# Fitting a minibinder to a plant leucine-rich repeat protein

How can a small protein grip a row of strands where greasy side chains lie among acids and bases? Covering the nonpolar patches helps, but any charge covered along with them needs water or a partner. Here a 64-residue minibinder faces such a site on a leucine-rich repeat-containing N-terminal plant-type domain protein from Maleae, the apple tribe. All structures and outcomes are computer predictions, not measurements.

Target sequence: MMSTCPESAAFPSPTLLGNESDHLALLDFKKRITEDPLSVMSSWNHSIHFCSWVGITCHRATQRVLILDLEDKQLVGSIPPSIGNLTRLIEISLGINEFHGEIPQELGRLRNLESLNLSFNSLGGKIPTNMSHCTQLRFLDLYSNKIIGSIPRQLSSWLSLTVLQLGKNNLSGTIPGWIGNFSSLRSLRLARNNFQGSIPNELGHITTLKIFLVGENNLSED

Starting binder: MPLPIIQFKPNIFYLDMPDGRLKKVKVSPEALEKIREAGDEPVEVEIEGEKYILDPKFFFEEER

Co-folded model of the target and the binder:
Amino acid sequence: MMSTCPESAAFPSPTLLGNESDHLALLDFKKRITEDPLSVMSSWNHSIHFCSWVGITCHRATQRVLILDLEDKQLVGSIPPSIGNLTRLIEISLGINEFHGEIPQELGRLRNLESLNLSFNSLGGKIPTNMSHCTQLRFLDLYSNKIIGSIPRQLSSWLSLTVLQLGKNNLSGTIPGWIGNFSSLRSLRLARNNFQGSIPNELGHITTLKIFLVGENNLSED
Amino acid sequence: MPLPIIQFKPNIFYLDMPDGRLKKVKVSPEALEKIREAGDEPVEVEIEGEKYILDPKFFFEEER
Repeated sequence: MMSTCPESAAFPSPTLLGNESDHLALLDFKKRITEDPLSVMSSWNHSIHFCSWVGITCHRATQRVLILDLEDKQLVGSIPPSIGNLTRLIEISLGINEFHGEIPQELGRLRNLESLNLSFNSLGGKIPTNMSHCTQLRFLDLYSNKIIGSIPRQLSSWLSLTVLQLGKNNLSGTIPGWIGNFSSLRSLRLARNNFQGSIPNELGHITTLKIFLVGENNLSED
Repeated sequence: MPLPIIQFKPNIFYLDMPDGRLKKVKVSPEALEKIREAGDEPVEVEIEGEKYILDPKFFFEEER
């Protein structure tokens, strides 16, 4: 006979609130784009669900955003703090664009983040210390930006890291010895910066390391 | 010259391009099998319609 439907709450479920929070965060991201010569953002409109927008991949069951991939789209803009509201993100790929401004501290809200590619942009400022909270991070690529400061010691929490690409920036300070604790690290790329001091002996403890690039720095002889 | 490769997920790789770019690519099951079978020798595979000569010495397979 007719099945009984559960009485619907007058308010959205927690999953629907997360979907709306994702939607609003993506709309805010679109607002930060100042040039879009390929009209990539034109698919980001209210006539289709945001899970069908170019560059967006959602979890099938929850419809929460898992992947934001707008690599190589000739976009000009900045990365808004509200990106930290896409709390289910596993992957962000915004490489090969004209993003400027700083990497927002709010990326530290992304506890599931495994891959961050911001390579070949014009991003400045320091590496956010709050990214220490991204303890699932396996891949970080900041190659060819204008990043300054030192590698923050708080990032020693990235114990699953396999790739660290920080080359071609304005980073300074020493190469930290605690990187030697990254027992899954395969590729450490620090070339073309202003690092000084000696290469820490602890890096020799990383048995998984296959690629180590430190050229074009101010490193001293050991 | 052969490109180093880094497996991120079973069918997702990063290619170490000469200009410093780490290029994300999806690898077909056929291409993945070629990479597995190459041992430490360079191998030619087709990925997303383009041919690459890969260096499997850097290949770490995380899924069994």

Each variant makes substitutions in the incumbent, the best binder so far.

## Variant 1

Problem: Is the binder predicted to be worse after changing arginine 21 to aspartate, leucine 22 to methionine and lysine 57 to arginine?

Solution: Yes, far worse, with no reliable pose. In the incumbent's third strand, Arg21 pairs with target Glu71 and rests on Ile96, while Leu22 lies against target Phe139 and Gln165. Loop residue Lys57 only grazes the target. Placing an acid near Glu71 is a plausible cause, but the substitutions cannot be separated.

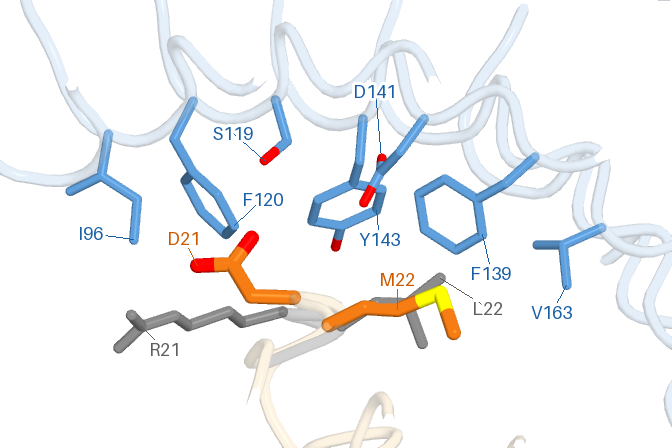
Leucine 22 to methionine and arginine 21 to aspartate, overlaid on the incumbent's pose near target Ile96 and Phe139, with old side chains gray, new ones orange and target residues blue. These views use one predicted model apiece and draw its polar contacts as dashes; the text counts only contacts that most of the models share.

## Variant 2

Problem: Could isoleucine 6 to valine, phenylalanine 8 to tyrosine and glutamate 62 to lysine tighten the predicted hold?

Solution: No, it is far looser, and no convincing complex emerges. In the incumbent's first strand, Ile6 meets target Val163, and Phe8 meets Glu114, Arg138 and Phe139. Loop residue Glu62 pairs with target Arg138 and Arg186. Reduced packing or the reversed charge could be responsible.

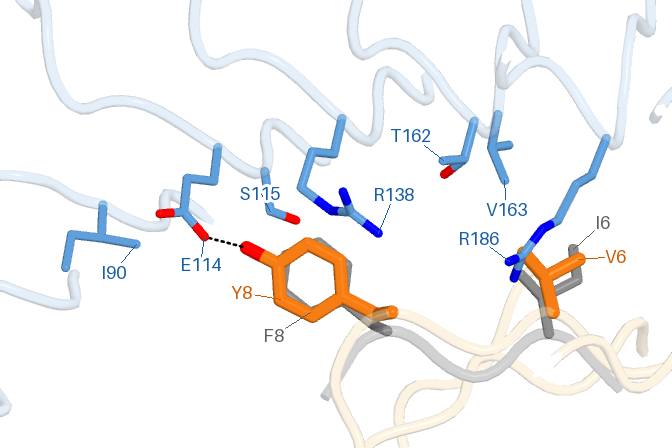
Phenylalanine 8 to tyrosine and isoleucine 6 to valine, near target Arg138 and Val163.

## Variant 3

Problem: What happens to predicted binding if we change phenylalanine 58 to serine?

Solution: It is roughly unchanged, so the incumbent stays. The loop's Phe58 rests on target Lys210 and Ile211, whereas serine just brushes Lys210. The ring apparently contributes little in this pose.

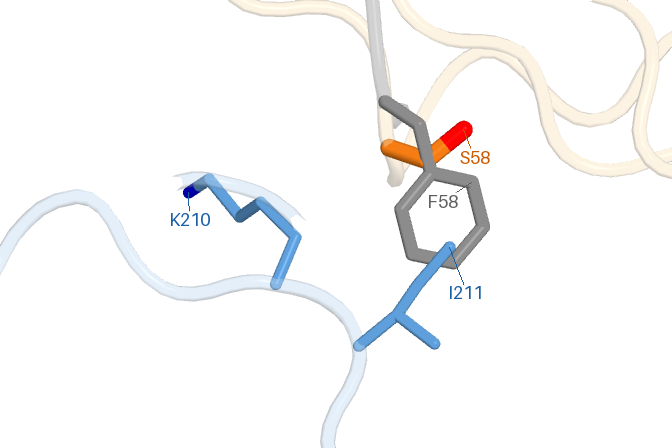
Phenylalanine 58 to serine, beside target Lys210 and Ile211.

## Variant 4

Problem: Consider glutamate 61 to aspartate. Does it raise, lower or preserve predicted binding?

Solution: It preserves it and is not kept. Neither acid makes a lasting target contact from this sixth-strand position, so shortening it seems to disturb nothing.

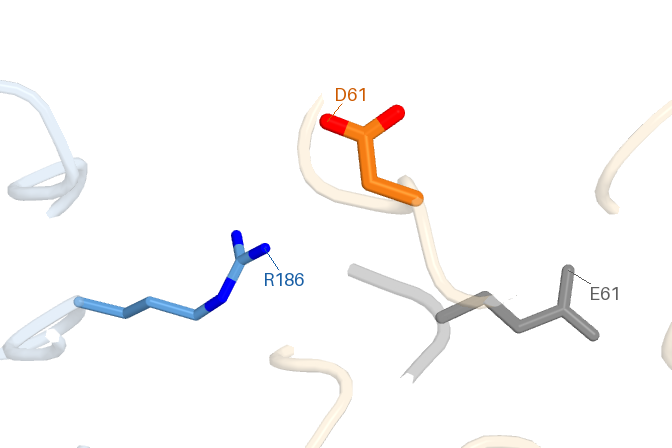
Glutamate 61 to aspartate, shown with target Arg186.

## Variant 5

Problem: With glycine 20 to phenylalanine, phenylalanine 58 to tyrosine and phenylalanine 60 to tyrosine, would you expect a stronger or weaker binder?

Solution: The prediction is weaker. Both tyrosines keep the old contacts: position 58 with target Lys210 and Ile211, and sixth-strand position 60 with Arg186 and Lys210. Where Gly20 hardly reached the target, Phe20 leans on its Tyr143. However, binder Arg21 loses target Glu71 and binder Leu22 loses Gln165. The added ring may displace its third-strand neighbours, though it is not tested alone.

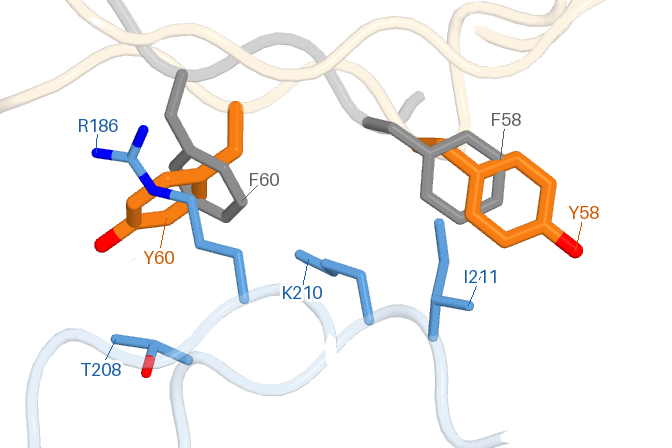
Phenylalanine 58 and phenylalanine 60 to tyrosine, near target Arg186, Lys210 and Ile211.

## Variant 6

Problem: Do leucine 22 to asparagine, phenylalanine 58 to glutamine and phenylalanine 60 to tryptophan cost any predicted binding?

Solution: Yes, a great deal, and the placement becomes uncertain. Position 58 has already accepted a polar residue, so suspicion falls on the other two. Asparagine is a poor match for target Phe139, and tryptophan may crowd target Arg186 and Lys210.

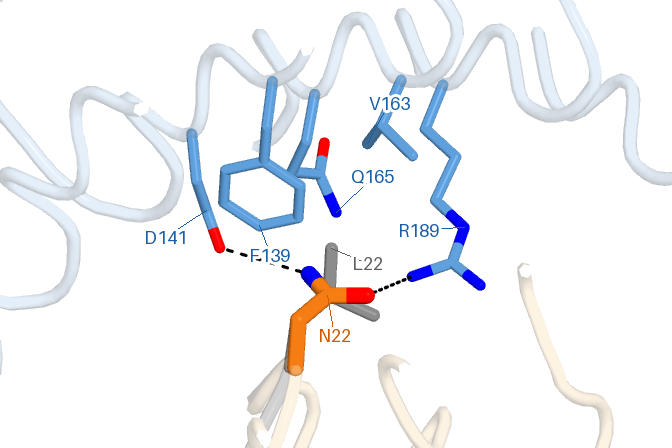
Leucine 22 to asparagine, facing target Phe139, Val163 and Gln165.

## Variant 7

Problem: Is the binder predicted to be worse after arginine 21 to glutamate?

Solution: Yes, far worse, without a dependable pose. Arginine offers a positive charge to target Glu71 and a long chain to Ile96. Glutamate probably turns that attraction into repulsion, which would also fit the aspartate in variant 1.

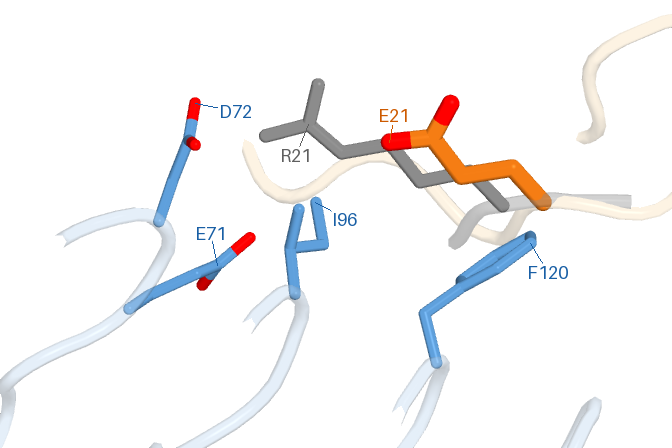
Arginine 21 to glutamate, near target Glu71, Asp72 and Ile96.

## Variant 8

Problem: Could aspartate 16 to asparagine give a tighter predicted hold?

Solution: No, a far looser one, with no settled pose. Asp16, on the second strand, forms a salt bridge with target Arg189. Asparagine is similar in shape but neutral, suggesting that the charge matters.

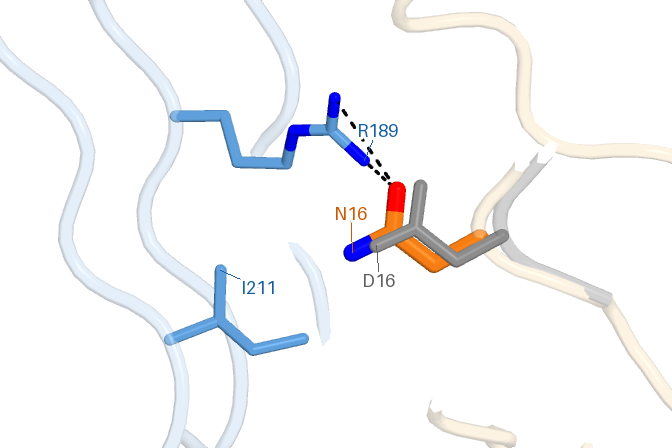
Aspartate 16 to asparagine, beside target Arg189 and Ile211.

## Variant 9

Problem: What happens to predicted binding with aspartate 16 to glutamate?

Solution: It gets much weaker, again with no trustworthy pose. Glutamate keeps the charge but adds a carbon. Pairing with target Arg189 therefore seems to demand both the negative charge and aspartate's short reach.

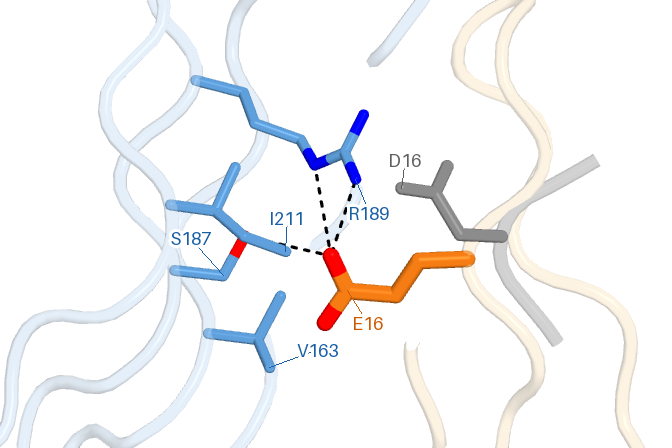
Aspartate 16 to glutamate, near target Ser187 and Arg189.

## Variant 10

Problem: Consider phenylalanine 8 to tyrosine alone. Does it raise, lower or preserve predicted binding?

Solution: It preserves it, leaving the incumbent in place. Tyr8 gives up target Glu114 but keeps the packing on Arg138 and Phe139 and the backbone hydrogen bond to Arg138. Either ring seems to serve, so this substitution alone does not explain variant 2.

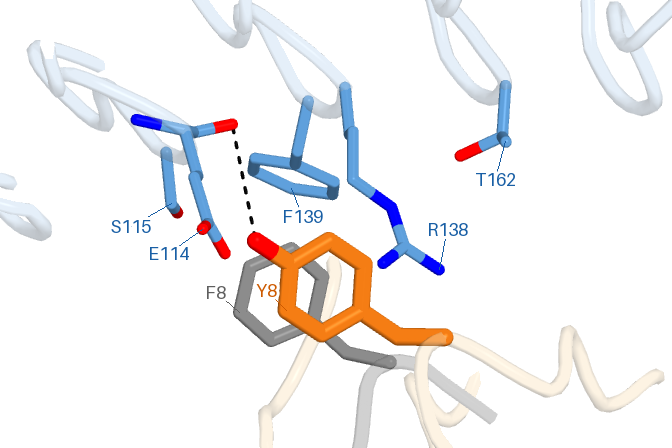
Phenylalanine 8 to tyrosine, beside target Glu114, Arg138 and Phe139.

## Variant 11

Problem: With isoleucine 5 to tyrosine, glutamate 61 to aspartate and glutamate 62 to lysine, would you expect a stronger or weaker binder?

Solution: The prediction is far stronger, and all three are carried into a new incumbent. The pose shifts. First-strand position 5, previously without steady contact, makes a hydrogen bond involving the backbone with target Lys210. Binder Asp61 bonds backbone to backbone with target Phe212 and Val214, as binder Phe59 does with Lys210. Phe59 also packs on target Ile211.

In exchange, position 62 gives up its salt bridges and merely skims target Val214, while binder Tyr14 and Arg21 lose their links to target Ser115 and Glu71. The sheet-like backbone pairing probably outweighs these losses. Asp61 alone made no difference, but this variant cannot assign the credit.

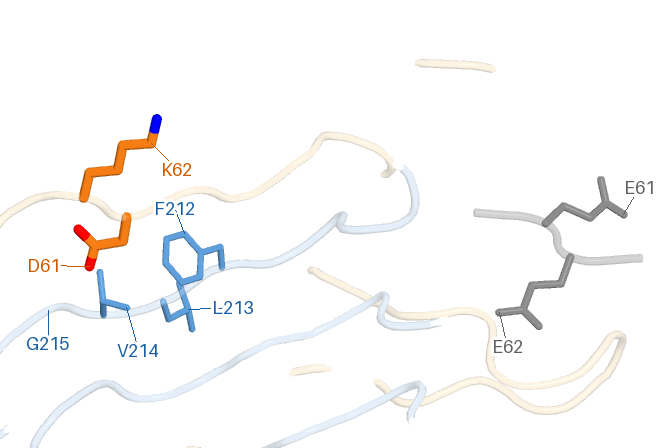
Glutamate 61 to aspartate and glutamate 62 to lysine along target Phe212 to Gly215, with the earlier binder overlaid on the variant's pose.

## Variant 12

Problem: Do glutamine 7 to leucine, phenylalanine 60 to isoleucine and arginine 64 to lysine cost any predicted binding?

Solution: Yes, heavily, and no credible pose remains. The incumbent's Gln7 and terminal Arg64 only graze target Arg186 and Glu216, respectively, but its Phe60 covers Leu209, Lys210 and Phe212. Losing that broad ring is the likeliest cause, although it is not isolated.

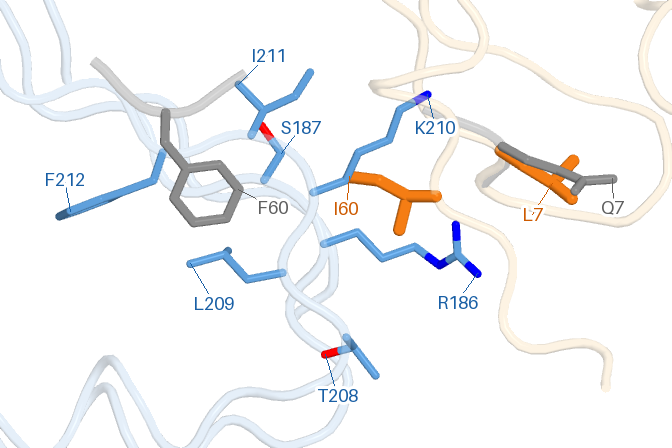
Phenylalanine 60 to isoleucine and glutamine 7 to leucine, overlaid on the incumbent's pose near target Arg186, Leu209 and Phe212.

## Variant 13

Problem: Is the binder predicted to be worse after isoleucine 6 to phenylalanine?

Solution: Yes, far worse. Ile6 fits against target Arg186, Ser187, Lys210 and Ile211. The ring keeps the first two but trades the others for Thr162 and Val163. Its bulk may upset the fit beside the newly paired strands.

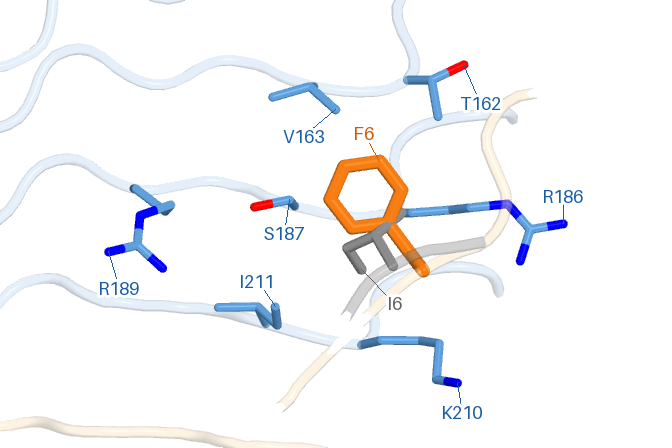
Isoleucine 6 to phenylalanine, among target Val163, Arg186, Ser187 and Ile211.

## Variant 14

Problem: Could tyrosine 5 to alanine tighten the predicted hold?

Solution: No, it is far looser. Position 5 loses its hydrogen bond with target Lys210, the pose moves, and binder Phe59 loses both its backbone bond to Lys210 and its packing on Ile211. Neither alanine nor the original isoleucine makes steady contact, so tyrosine appears to support the arrangement reached in variant 11.

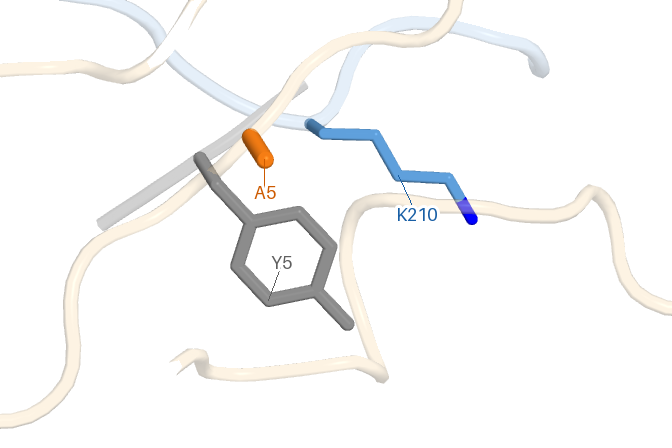
Tyrosine 5 to alanine, beside target Lys210.

## Variant 15

Problem: What happens to predicted binding if we change lysine 9 to aspartate?

Solution: It improves, and this variant becomes the incumbent. First-strand Lys9 originally paired with target Glu114, but in the current pose it sits near the like-charged Arg138. Aspartate forms a salt bridge with that arginine, and replacing repulsion with attraction probably explains the gain. Binder Phe8 also reaches target Val163, and binder Lys62 adds a backbone bond with Gly215.

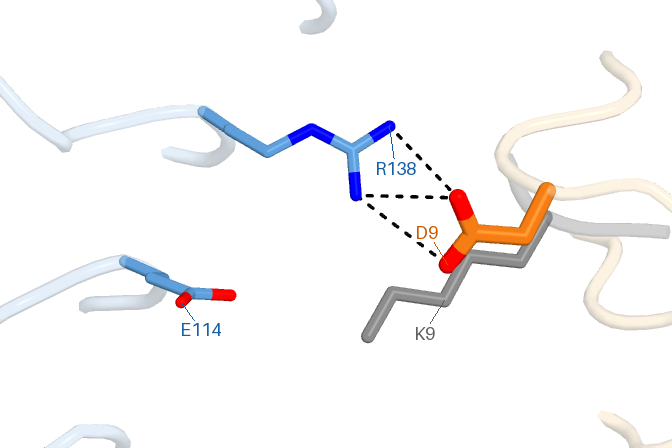
Lysine 9 to aspartate, near target Glu114 and Arg138.

## Variant 16

Problem: Consider leucine 22 to phenylalanine. Does it raise, lower or preserve predicted binding?

Solution: It lowers it sharply. The ring keeps leucine's contacts with target Phe139, Gln165 and Arg189 and adds Asp141 and Val163. Yet binder Phe8, Arg21 and Phe60 lose target Val163, Phe120 and Leu209, respectively. The larger side chain may wedge the surfaces apart or shield Asp141 from water.

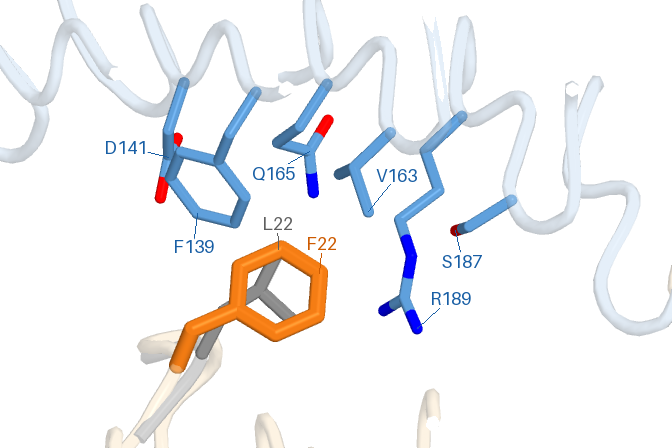
Leucine 22 to phenylalanine, among target Phe139, Asp141, Gln165 and Arg189.

## Variant 17

Problem: With lysine 62 to phenylalanine, would you expect a stronger or weaker binder?

Solution: Neither; the prediction is comparable, and lysine stays. Lys62 packs on target Ile199 and Val214 and bonds to the Gly215 backbone. Phenylalanine packs on Ile199 and Phe212 instead. The trade seems even, suggesting that a positive charge is unnecessary here.

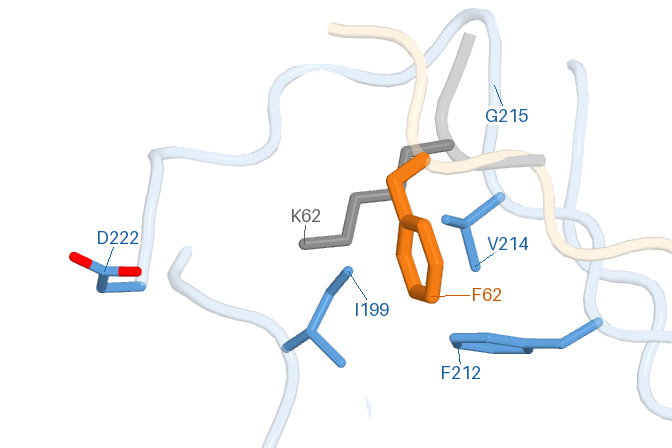
Lysine 62 to phenylalanine, near target Ile199, Phe212 and Val214.

## What this target wants

The best design is variant 15, predicted to bind far better than the start. It carries isoleucine 5 to tyrosine, lysine 9 to aspartate, glutamate 61 to aspartate and glutamate 62 to lysine.

Final binder: MPLPYIQFDPNIFYLDMPDGRLKKVKVSPEALEKIREAGDEPVEVEIEGEKYILDPKFFFDKER

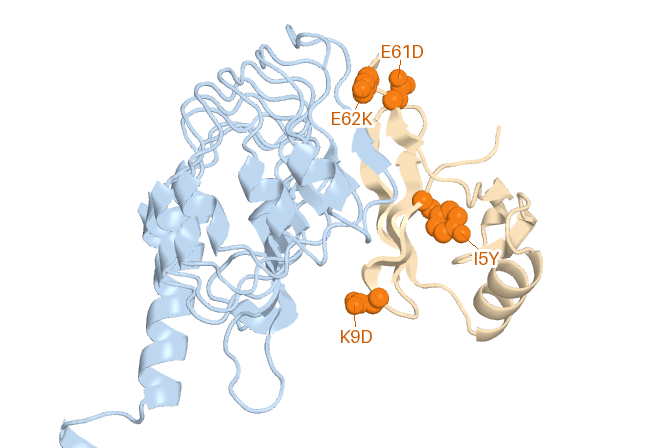
The final complex, with the target pale blue, the binder pale orange and the substituted side chains as orange spheres.

The predictions favor a binder whose residues 59 to 62 pair backbone to backbone along target Lys210 to Gly215, supported by tyrosine at 5 and probably phenylalanine at 60. They favor aspartates at 9 and 16, facing target Arg138 and Arg189. Binder Lys24 also pairs with target Glu91, though it is never varied.

Around target Phe139, Val163 and Ile211, they favor moderate nonpolar side chains, isoleucine at 6 and leucine at 22, with an aromatic ring at 8. Position 62 accepts lysine or phenylalanine, and position 58 is forgiving, at least in the starting pose.

They disfavor phenylalanine at 6 or 22, alanine at 5, a positive charge at 9 beside target Arg138, an acid replacing Arg21, and even the close relatives asparagine and glutamate at 16.